# An antibody Fv against a Brevundimonas VapC toxin

The starting design is an antibody Fv modelled against a type II toxin-antitoxin system VapC family toxin from an unclassified Brevundimonas. Every structure and effect described here comes from computational prediction, not measurement.

Target, possibly one domain of the protein: MSFYFDASALLALLLNEPSAEYVERFMRRHDQTISVSTLCLAECSAAISGLVRMGRRSEAEVTTLLQRLDDWIDIFGDRVAILDTDVEDACGLVRRLDLKLRTPDAIHIAAARRLNARLITLDHPMAQAASLLNLDCINPADTAGEMKD

Starting design: VH: EVQLQESGPSLVKPSQTLSLTCSVTGDTLLSGYMSWIRKFPGNKLEYMGYIFLRGLRFYHPSLKSRISITRDTSKNQHYLQLSSVTTEDTATYYCANLALSYWGEGTLVTVSA VL: DIVLTQSPATLSVTPGDSVSLSCRASQSVKDKLHWYQQKSHESPRLLIKYASTRESGIPSRFSGSGSGTDFTLSINSVETEDFGMYFCQQTHNRTFTFGGGTKLEIK

Structure prediction before any mutation:
């Protein structure tokens, strides 16, 4: 069974956020393939590019971070497509008021479910929605005390 | 432009610790994940290990008991230590980024009495 | 460990010939296979990533193909600067491995 990273998990690594330690420890303990969707790539690209507009990073730094994103996916990731059926399933998911899902989150859940992959996310609302759907989901930060290494 | 340069002794005696430095110039964000590779006589390459952005390390299982990869981000330097060396550790040692798109020039280390 | 077997070990050709170098994996590596060139007294140079994507600055006479377990590096019309060692490398699992190499030499 493969893993499916959402943008929160990947951005933590790329931006070297404190939570990145939990994601890197997860990667060291598990040698399964990591699926990265085209939606995740787009979300990470937008977040990194936006750092210039917000005045948090220079254009040169953002160029380097985008290269880091590409390099990471090339080495650790397995690029996967988002299908029309994922978006259609996401429509149904966002209509479930108990899930409180935004569209990108619902598409990630639909894609992970189609791929029979374990969803890896640092986003608590997404992890909670996945639990309600009985989708296999791990938040590396929530399981840090239960994980060896 | 990113440039990588290995430095350290060219001759090490058996049982000693081999210590090498990789100096990174140019864009230090590209050095977040750094790798060490060696090439043996006879043209065999071995991927020794790499260091993660947060400092966690992955080592080739055959080297795990003898290898240490560390870094000093304030100096833009990465370090390789290989303990208890034998003549079989004679090789050209390279540092590189994770994607292996930037390589150092390599440094030959000979292990002999 | 995933074993990469490169063949032939040595390939002798005349400049202008077109050649193919083989890399076979002991298990599927999907498209996580990369090709490197190393000339005498130089560091390795990345040629092809992801089985078929040419690295920036690599001449179009180099191309890669394959997926899963069988991969090929093709060089159309070999030039004199192409002689040297060629290695494949996999990154499908965390224990990255290289093939044993193919030496491309002048006939």
């Amino acid at each position: 069974m493969s893993f499916y990273f959402d943008a929160s998990a990947l951005l933590a690594l790329l931006l070297n956020e404190p939570s990145a330690e939990y994601v890197e420890r997860f990667m060291r303990r598990h040698d399964q393939t990591i699926s990265v969707s085209t939606l995740c790539l787009a979300e990470c690209s937008a977040a990194i590019s936006g750092l210039v507009r917000m005045g948090r990073r220079s254009e040169a730094e953002v160029t380097t971070l985008l290269q880091r994103l590409d390099d990471w996916i090339d080495i650790f990731g397995d690029r996967v497509a988002i299908l029309d059926t994922d978006v259609e399933d996401a429509c149904g998911l966002v209509r479930r008021l108990d899930l409180k899902l935004r569209t990108p989150d619902a598409i990630h859940i639909a894609a992970a479910r189609r791929l029979n992959a374990r969803l890896i996310t640092l986003d608590h609302p997404m992890a909670q929605a996945a639990s309600l759907l009985n989708l296999d989901c791990i938040n590396p930060a929530d399981t840090a005390g239960e994980m060896k290494d | 432009e990113v440039q990588l340069q290995e430095s350290g002794p060219s001759l090490v005696k058996p049982s000693q610790t081999l210590s090498l430095t990789c100096s990174v110039t140019g864009d230090t964000l590209l050095s977040g994940y750094m790798s060490w590779i060696r090439k043996f006589p006879g043209n065999k390459l071995e991927y020794m290990g790499y260091i993660f952005l947060r400092g966690l390390r992955f080592y080739h299982p055959s080297l795990k008991s003898r290898i240490s990869i560390t870094r000093d981000t304030s100096k833009n330097q990465h370090y390789l230590q290989l303990s208890s060396v034998t003549t079989e550790d004679t090789a050209t040692y390279y540092c590189a980024n994770l994607a292996l798109s930037y390589w150092g020039e390599g440094t030959l280390v000979t292990v002999s009495a | 460990d995933i074993v990469l077997t490169q063949s032939p070990a040595t390939l002798s050709v005349t400049p202008g010939d077109s050649v193919s170098l083989s890399c076979r994996a002991s298990q599927s590596v999907k498209d996580k296979l990369h090709w490197y060139q190393q000339k005498s007294h130089e560091s390795p140079r990345l040629l092809i990533k992801y089985a078929s994507t040419r690295e920036s600055g690599i001449p179009s006479r180099f191309s890669g193909s394959g997926s899963g377990t069988d991969f090929t590096l093709s060089i159309n019309s070999v030039e004199t600067e192409d002689f040297g060692m060629y290695f494949c490398q996999q990154t499908h699992n965390r224990t990255f491995t290289f093939g044993g190499g193919t030496k491309l030499e002048i006939k």

Numbering is sequential along each chain, not an antibody scheme. Binder residues are marked VH or VL, and unmarked residues are the target's. VH lies across two helices, one bearing E24 and the other running from E61 to F76. VL covers the end of the second helix, nearby D78 and R79, and the loop around D31. Each variant is compared with the parent sequence, the best design so far.

## The VH loops and their neighbours

The first variant combines VH F52->R, VH L53->S, VL K49->H and VL R94->Y. The original VH residues rest against E24, N16 and R68, and the VL pair form salt bridges with D74 and D31. With these edits, predicted binding weakens sharply. No reliable pose emerges, so the new contacts are unknown, though removing charge partners for both aspartates may contribute.

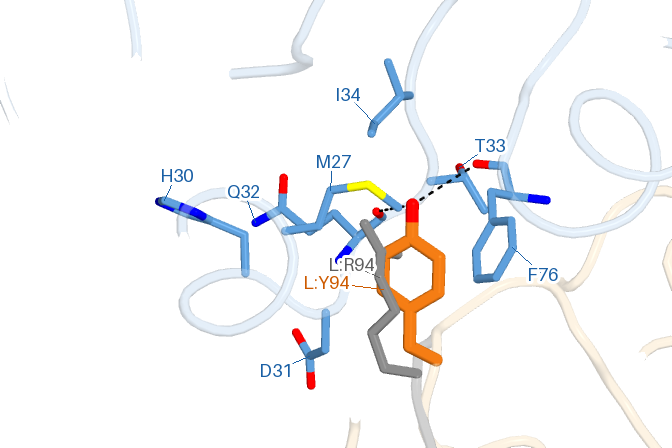
VL R94->Y near target M27, D31 and F76, with the old side chain gray, the new one orange and target residues blue. Only one of the repeated predictions is pictured each time, with dashes for its possible hydrogen bonds; the discussion ignores those that don't recur across predictions.

VH L29->I and VH Y33->Q replace a leucine lying against E61 and T64 and a tyrosine that hydrogen-bonds to E24 and packs against W72 and F76. The predicted effect on binding is a reduction. VH I29 moves toward Q67 and R68, while VH Q33 only grazes R68 and D71. Glutamine probably covers the aromatic patch less well than a ring does.

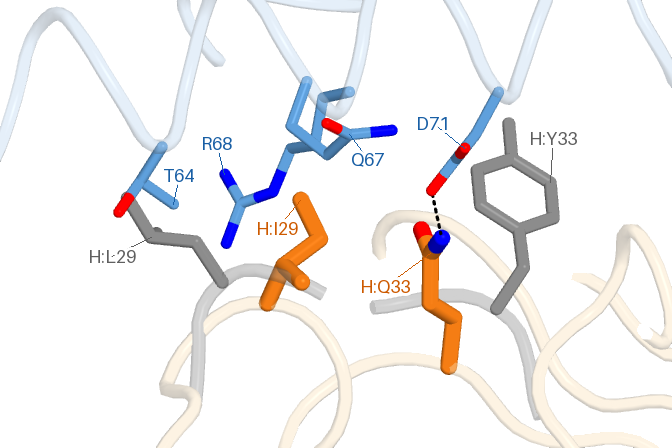
VH L29->I and VH Y33->Q near target T64, Q67, R68 and D71, with the old binder laid onto the new pose.

The next edits are VH D27->L, VH F52->L, VH L56->R and VL N93->S. The outgoing residues, respectively, hydrogen-bond to T64, lean on E24, lie against E24 and R25, and brush D31. Swapped into the parent sequence, the edits greatly impair predicted binding. VH L52 still meets E24, but VH L27 cannot keep the hydrogen bond, and VH R56 sits near R25 and R28, where repulsion is likely.

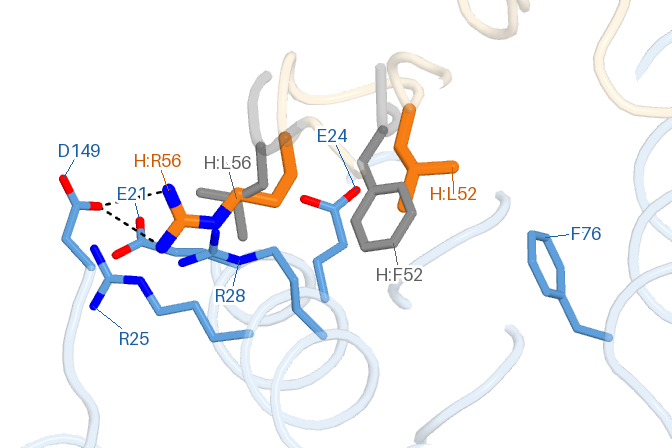
VH L56->R and VH F52->L near target E24, R25 and R28.

VH F52->V and VH A99->Y change residues that touch E24 and D71, respectively. The computed outcome is negative for binding. VH Y99 reaches I75 as well as D71, but VH V52 scarcely meets E24, and VH Y33 loses F76. The added bulk may unsettle neighbouring contacts.

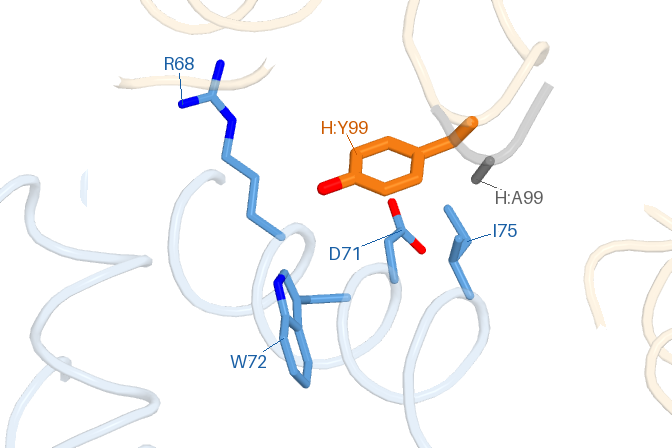
VH A99->Y near target D71, W72 and I75.

## The surface around I75 and F76

VL H34->I replaces a histidine in faint contact with D74 and I75, and VL F96->L replaces a ring resting on I75. With this pair, predicted binding improves, and the variant becomes the parent sequence. VL L96 keeps the I75 contact, VL I34 only brushes it, and VL R94 gains a hydrogen bond to the M27 backbone. Aliphatic side chains may suit this nonpolar spot, but the small contact changes do not clearly explain the gain.

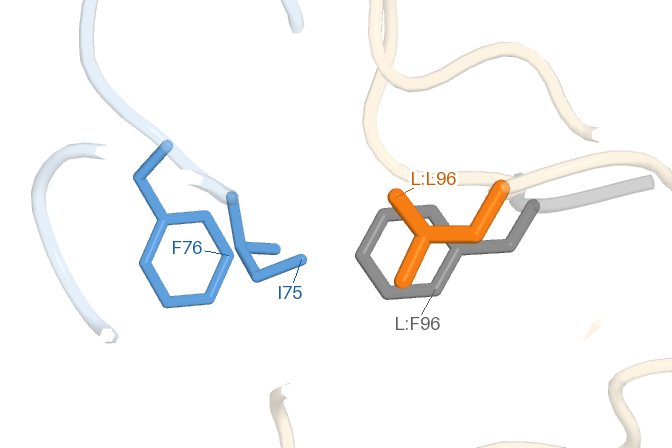
VL F96->L beside target I75 and F76.

VH L30->V, VH G55->S, VH L98->P and VL K32->N come together. VH L30 touches T64, VH G55 skims E24, VH L98 covers I75 and F76, and VL K32 hydrogen-bonds to the D74 and G77 backbone. The expected effect on binding is a large reduction. The pose shifts, and although VH S55 bonds to E24 and R28, VH V30 leaves T64 and VH P98 retains only I75. VL N32 seems too short to reach the backbone at the helix end.

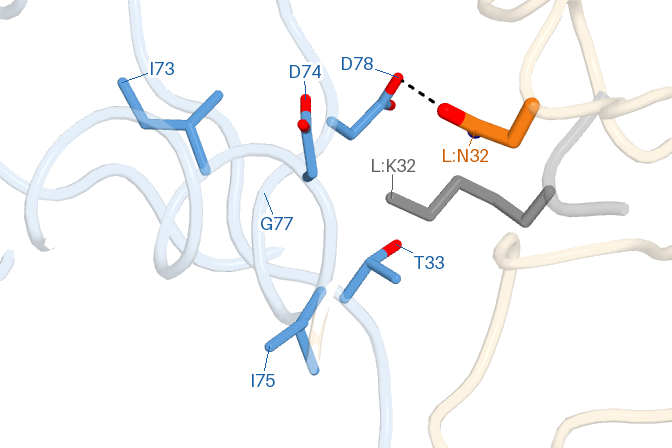
VL K32->N near target D74, G77 and D78.

Another variant carries VH Y33->F, VH R54->S, VH L98->D and VL K32->A. VH R54 spans N16, A20, E21 and E24, while the other residues hold E24, the W72–F76 patch and the nearby backbone. These edits severely impair modelled binding. VH F33 keeps only F76, VH S54 keeps only E24, and VL A32 makes no lasting contact. VH D98 trades nonpolar packing for a charge near D71, which probably repels it.

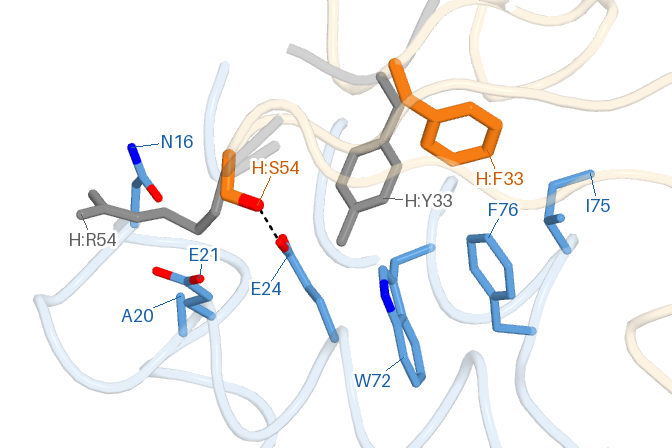
VH R54->S and VH Y33->F near target N16, E24, W72 and F76.

VL Y50->I removes a tyrosine that rests on and hydrogen-bonds to D74. Alongside it, VL R94->K replaces an arginine that bonds to the M27 and H30 backbone and lies against D31 and F76. The computed outcome for binding is negative. VL K94 keeps backbone bonds and forms a salt bridge with D31 but leaves F76. VL I50, lacking a hydroxyl, hardly engages D74, and either loss could matter.

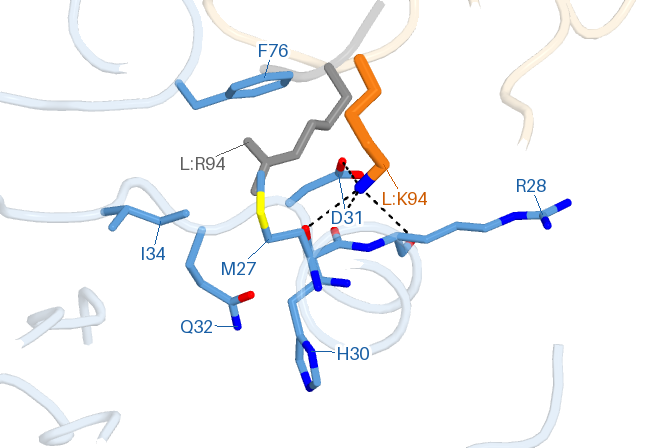
VL R94->K near target M27, H30, D31 and F76.

## CDR-H2 and the surrounding polar contacts

VH G32->D, VH F52->S, VH R54->K and VH R57->T are made at once. The glycine has no stable contact, the phenylalanine leans on E24, VH R54 stretches from N16 to E24, and VH R57 grazes R28. With these edits, predicted binding improves, and all are carried into the parent sequence. VH D32 forms a salt bridge with R68, and VH S52 hydrogen-bonds to E24. VH K54 bonds to the N16 and E17 backbone and adds P18, while VH T57 remains peripheral. Better polar pairing is a plausible cause, though no single edit can be credited.

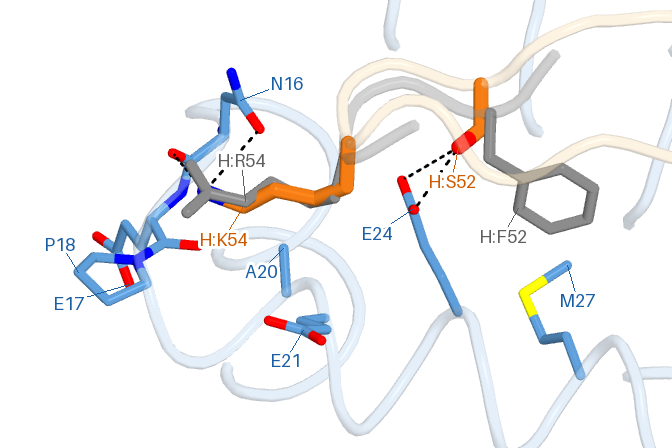
VH R54->K and VH F52->S near target N16, E17, P18 and E24.

The next variant has VH Y33->N, VH L98->T, VL Y50->N and VL R94->K. VH Y33 now only skims E24, W72 and F76, whereas VH L98 covers W72, I75 and F76. VL Y50 bonds to D74 and R79, and VL R94 to the H30 and Q32 backbone. The predicted effect on binding is a steep reduction. VL K94 pairs with D31, but both asparagines largely disengage, VH T98 keeps only F76, and the bridge from VH D32 to R68 disappears. The smaller side chains probably leave the interface underfilled.

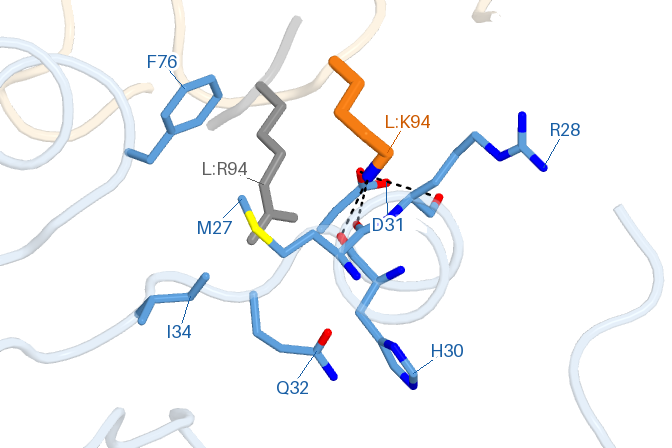
VL R94->K among target M27, R28, H30 and D31.

VL K30->R replaces the salt-bridge partner of D78, and VL L96->F restores the original ring where the leucine no longer has a steady contact. Placed in the parent sequence, the pair leaves predicted binding about the same and is not retained. VL R30 preserves the bridge, and VL F96 regains I75. Both positions appear to tolerate conservative changes.

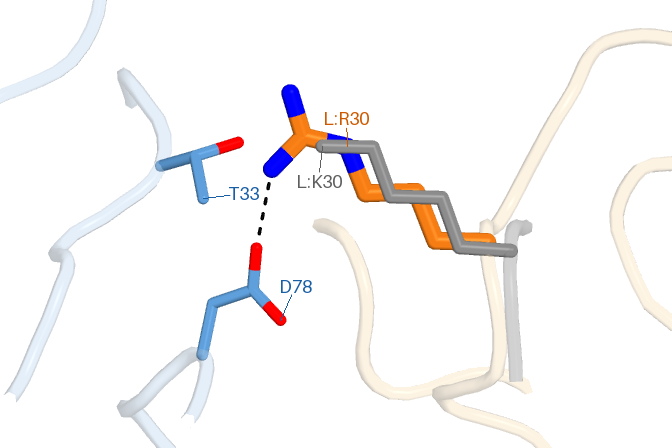
VL K30->R near target T33 and D78.

VH L29->N, VH D32->E, VH L56->D and VL K49->Y follow. The leucines lie against E61, T64 and L65 and against E24 and R25, respectively, and the charged residues pair with R68 and D74. The computed outcome is unfavourable for binding. VH N29 disengages and both salt bridges go, although VH E32 keeps its charge, which suggests that length matters there. VH D56 pairs with R28 but also approaches the like-charged E24.

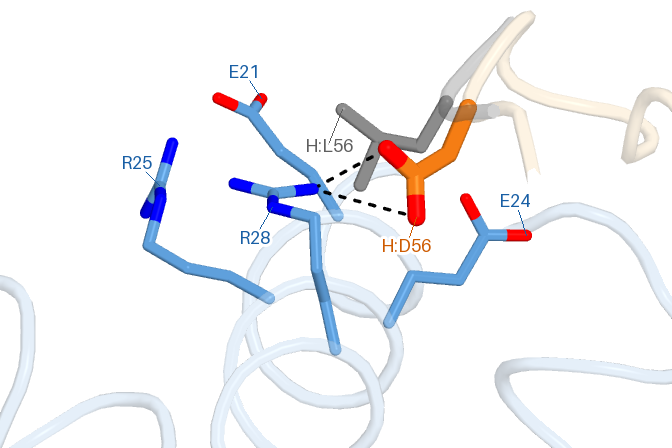
VH L56->D near target E24, R25 and R28.

## The VH face across both helices

VH S52->R and VH A99->R replace small residues that hydrogen-bond to E24 and touch D71, respectively. With these arginines, predicted binding weakens greatly. Yet VH R52 forms a salt bridge with E24, and VH R99 does so with D71 and D74, so their own contacts do not explain the result. Crowding is possible, since VH T28 loses its bond to T64, VH L29 leaves L65 and VH L53 leaves N16.

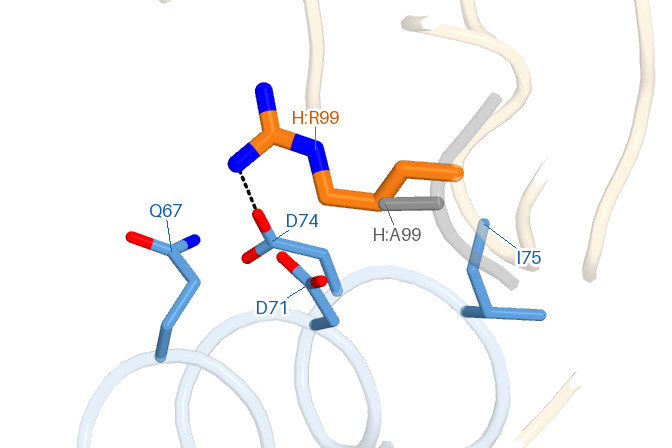
VH A99->R near target D71, D74 and I75.

VH T28->R, VH L29->F, VH K54->R and VH L98->F all enlarge side chains. The first two original residues hold the helix around E61 and T64, the lysine spans N16 to E24, and VH L98 covers W72, I75 and F76. The modelled effect on binding is a reduction. VH F98 keeps those partners, but VH R54 loses P18, E21 and E24, and neither VH R28 nor VH F29 holds the target. The loosened CDR-H1 grip is a likely contributor.

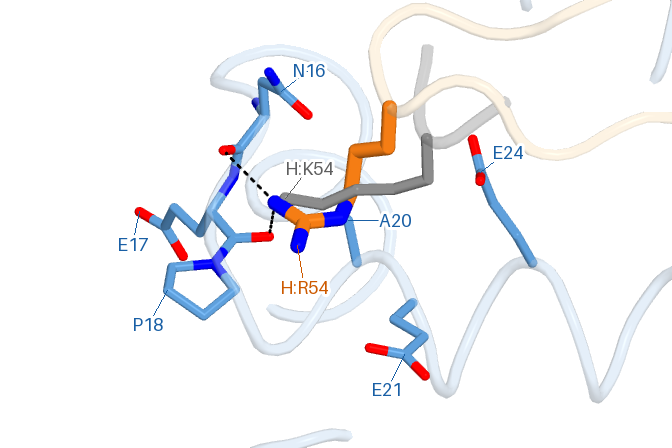
VH K54->R near target N16, E17, A20 and E24.

VH Y33->D, VH S52->N, VH L53->I and VH L98->G alter the light contact with E24, W72 and F76, the E24 hydrogen bond, the packing against N16 and R68, and the cover over I75 and its neighbours, respectively. Swapped into the parent sequence, they strongly impair predicted binding. The model gives no dependable pose, so lost nonpolar packing is only a tentative explanation.

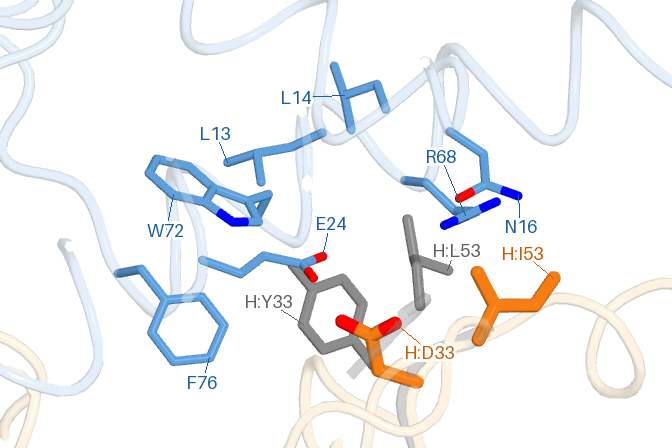
VH L53->I and VH Y33->D near target N16, E24, R68 and W72.

## What the predictions favor

The best design carries VH G32->D, F52->S, R54->K and R57->T, together with VL H34->I and F96->L. Its predicted binding is far better than that of the starting design, and its interface is modelled with confidence.

Final design: VH: EVQLQESGPSLVKPSQTLSLTCSVTGDTLLSDYMSWIRKFPGNKLEYMGYISLKGLTFYHPSLKSRISITRDTSKNQHYLQLSSVTTEDTATYYCANLALSYWGEGTLVTVSA VL: DIVLTQSPATLSVTPGDSVSLSCRASQSVKDKLIWYQQKSHESPRLLIKYASTRESGIPSRFSGSGSGTDFTLSINSVETEDFGMYFCQQTHNRTLTFGGGTKLEIK

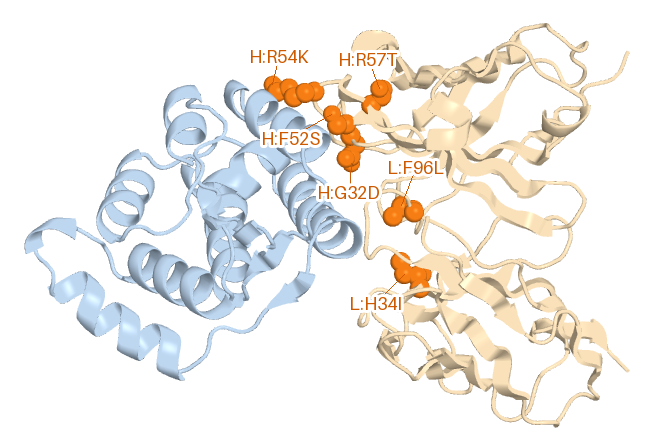
The whole final complex, with the target pale blue, the binder pale orange and side chains that differ from the start as orange spheres.

Because edits always come in groups, preferences at single positions are inferences. The predictions favor nonpolar cover for W72, I75 and F76 from VH L98, with tyrosine kept at VH 33. Every variant altering either position fares worse. VH T28 and VH L29 suit the helix around E61 and T64, and VH L53 lies between N16 and R68.

Around this core, the target appears to want polar partners of the right length: aspartate at VH 32 for R68, serine at VH 52 for E24, and lysine at VH 54 for the N16–E17 backbone. VL supplies lysine at 32 for the helix end, lysine at 49 and tyrosine at 50 for D74, arginine at 94 for the D31 loop, and either lysine or arginine at 30 for D78.

The predictions argue against charge at VH 56, where the target presents both signs, acid at VH 98, bulk at VH 99, arginine at VH 52, and shortening VL K32. Extra salt bridges do not ensure better predicted binding when established contacts are lost.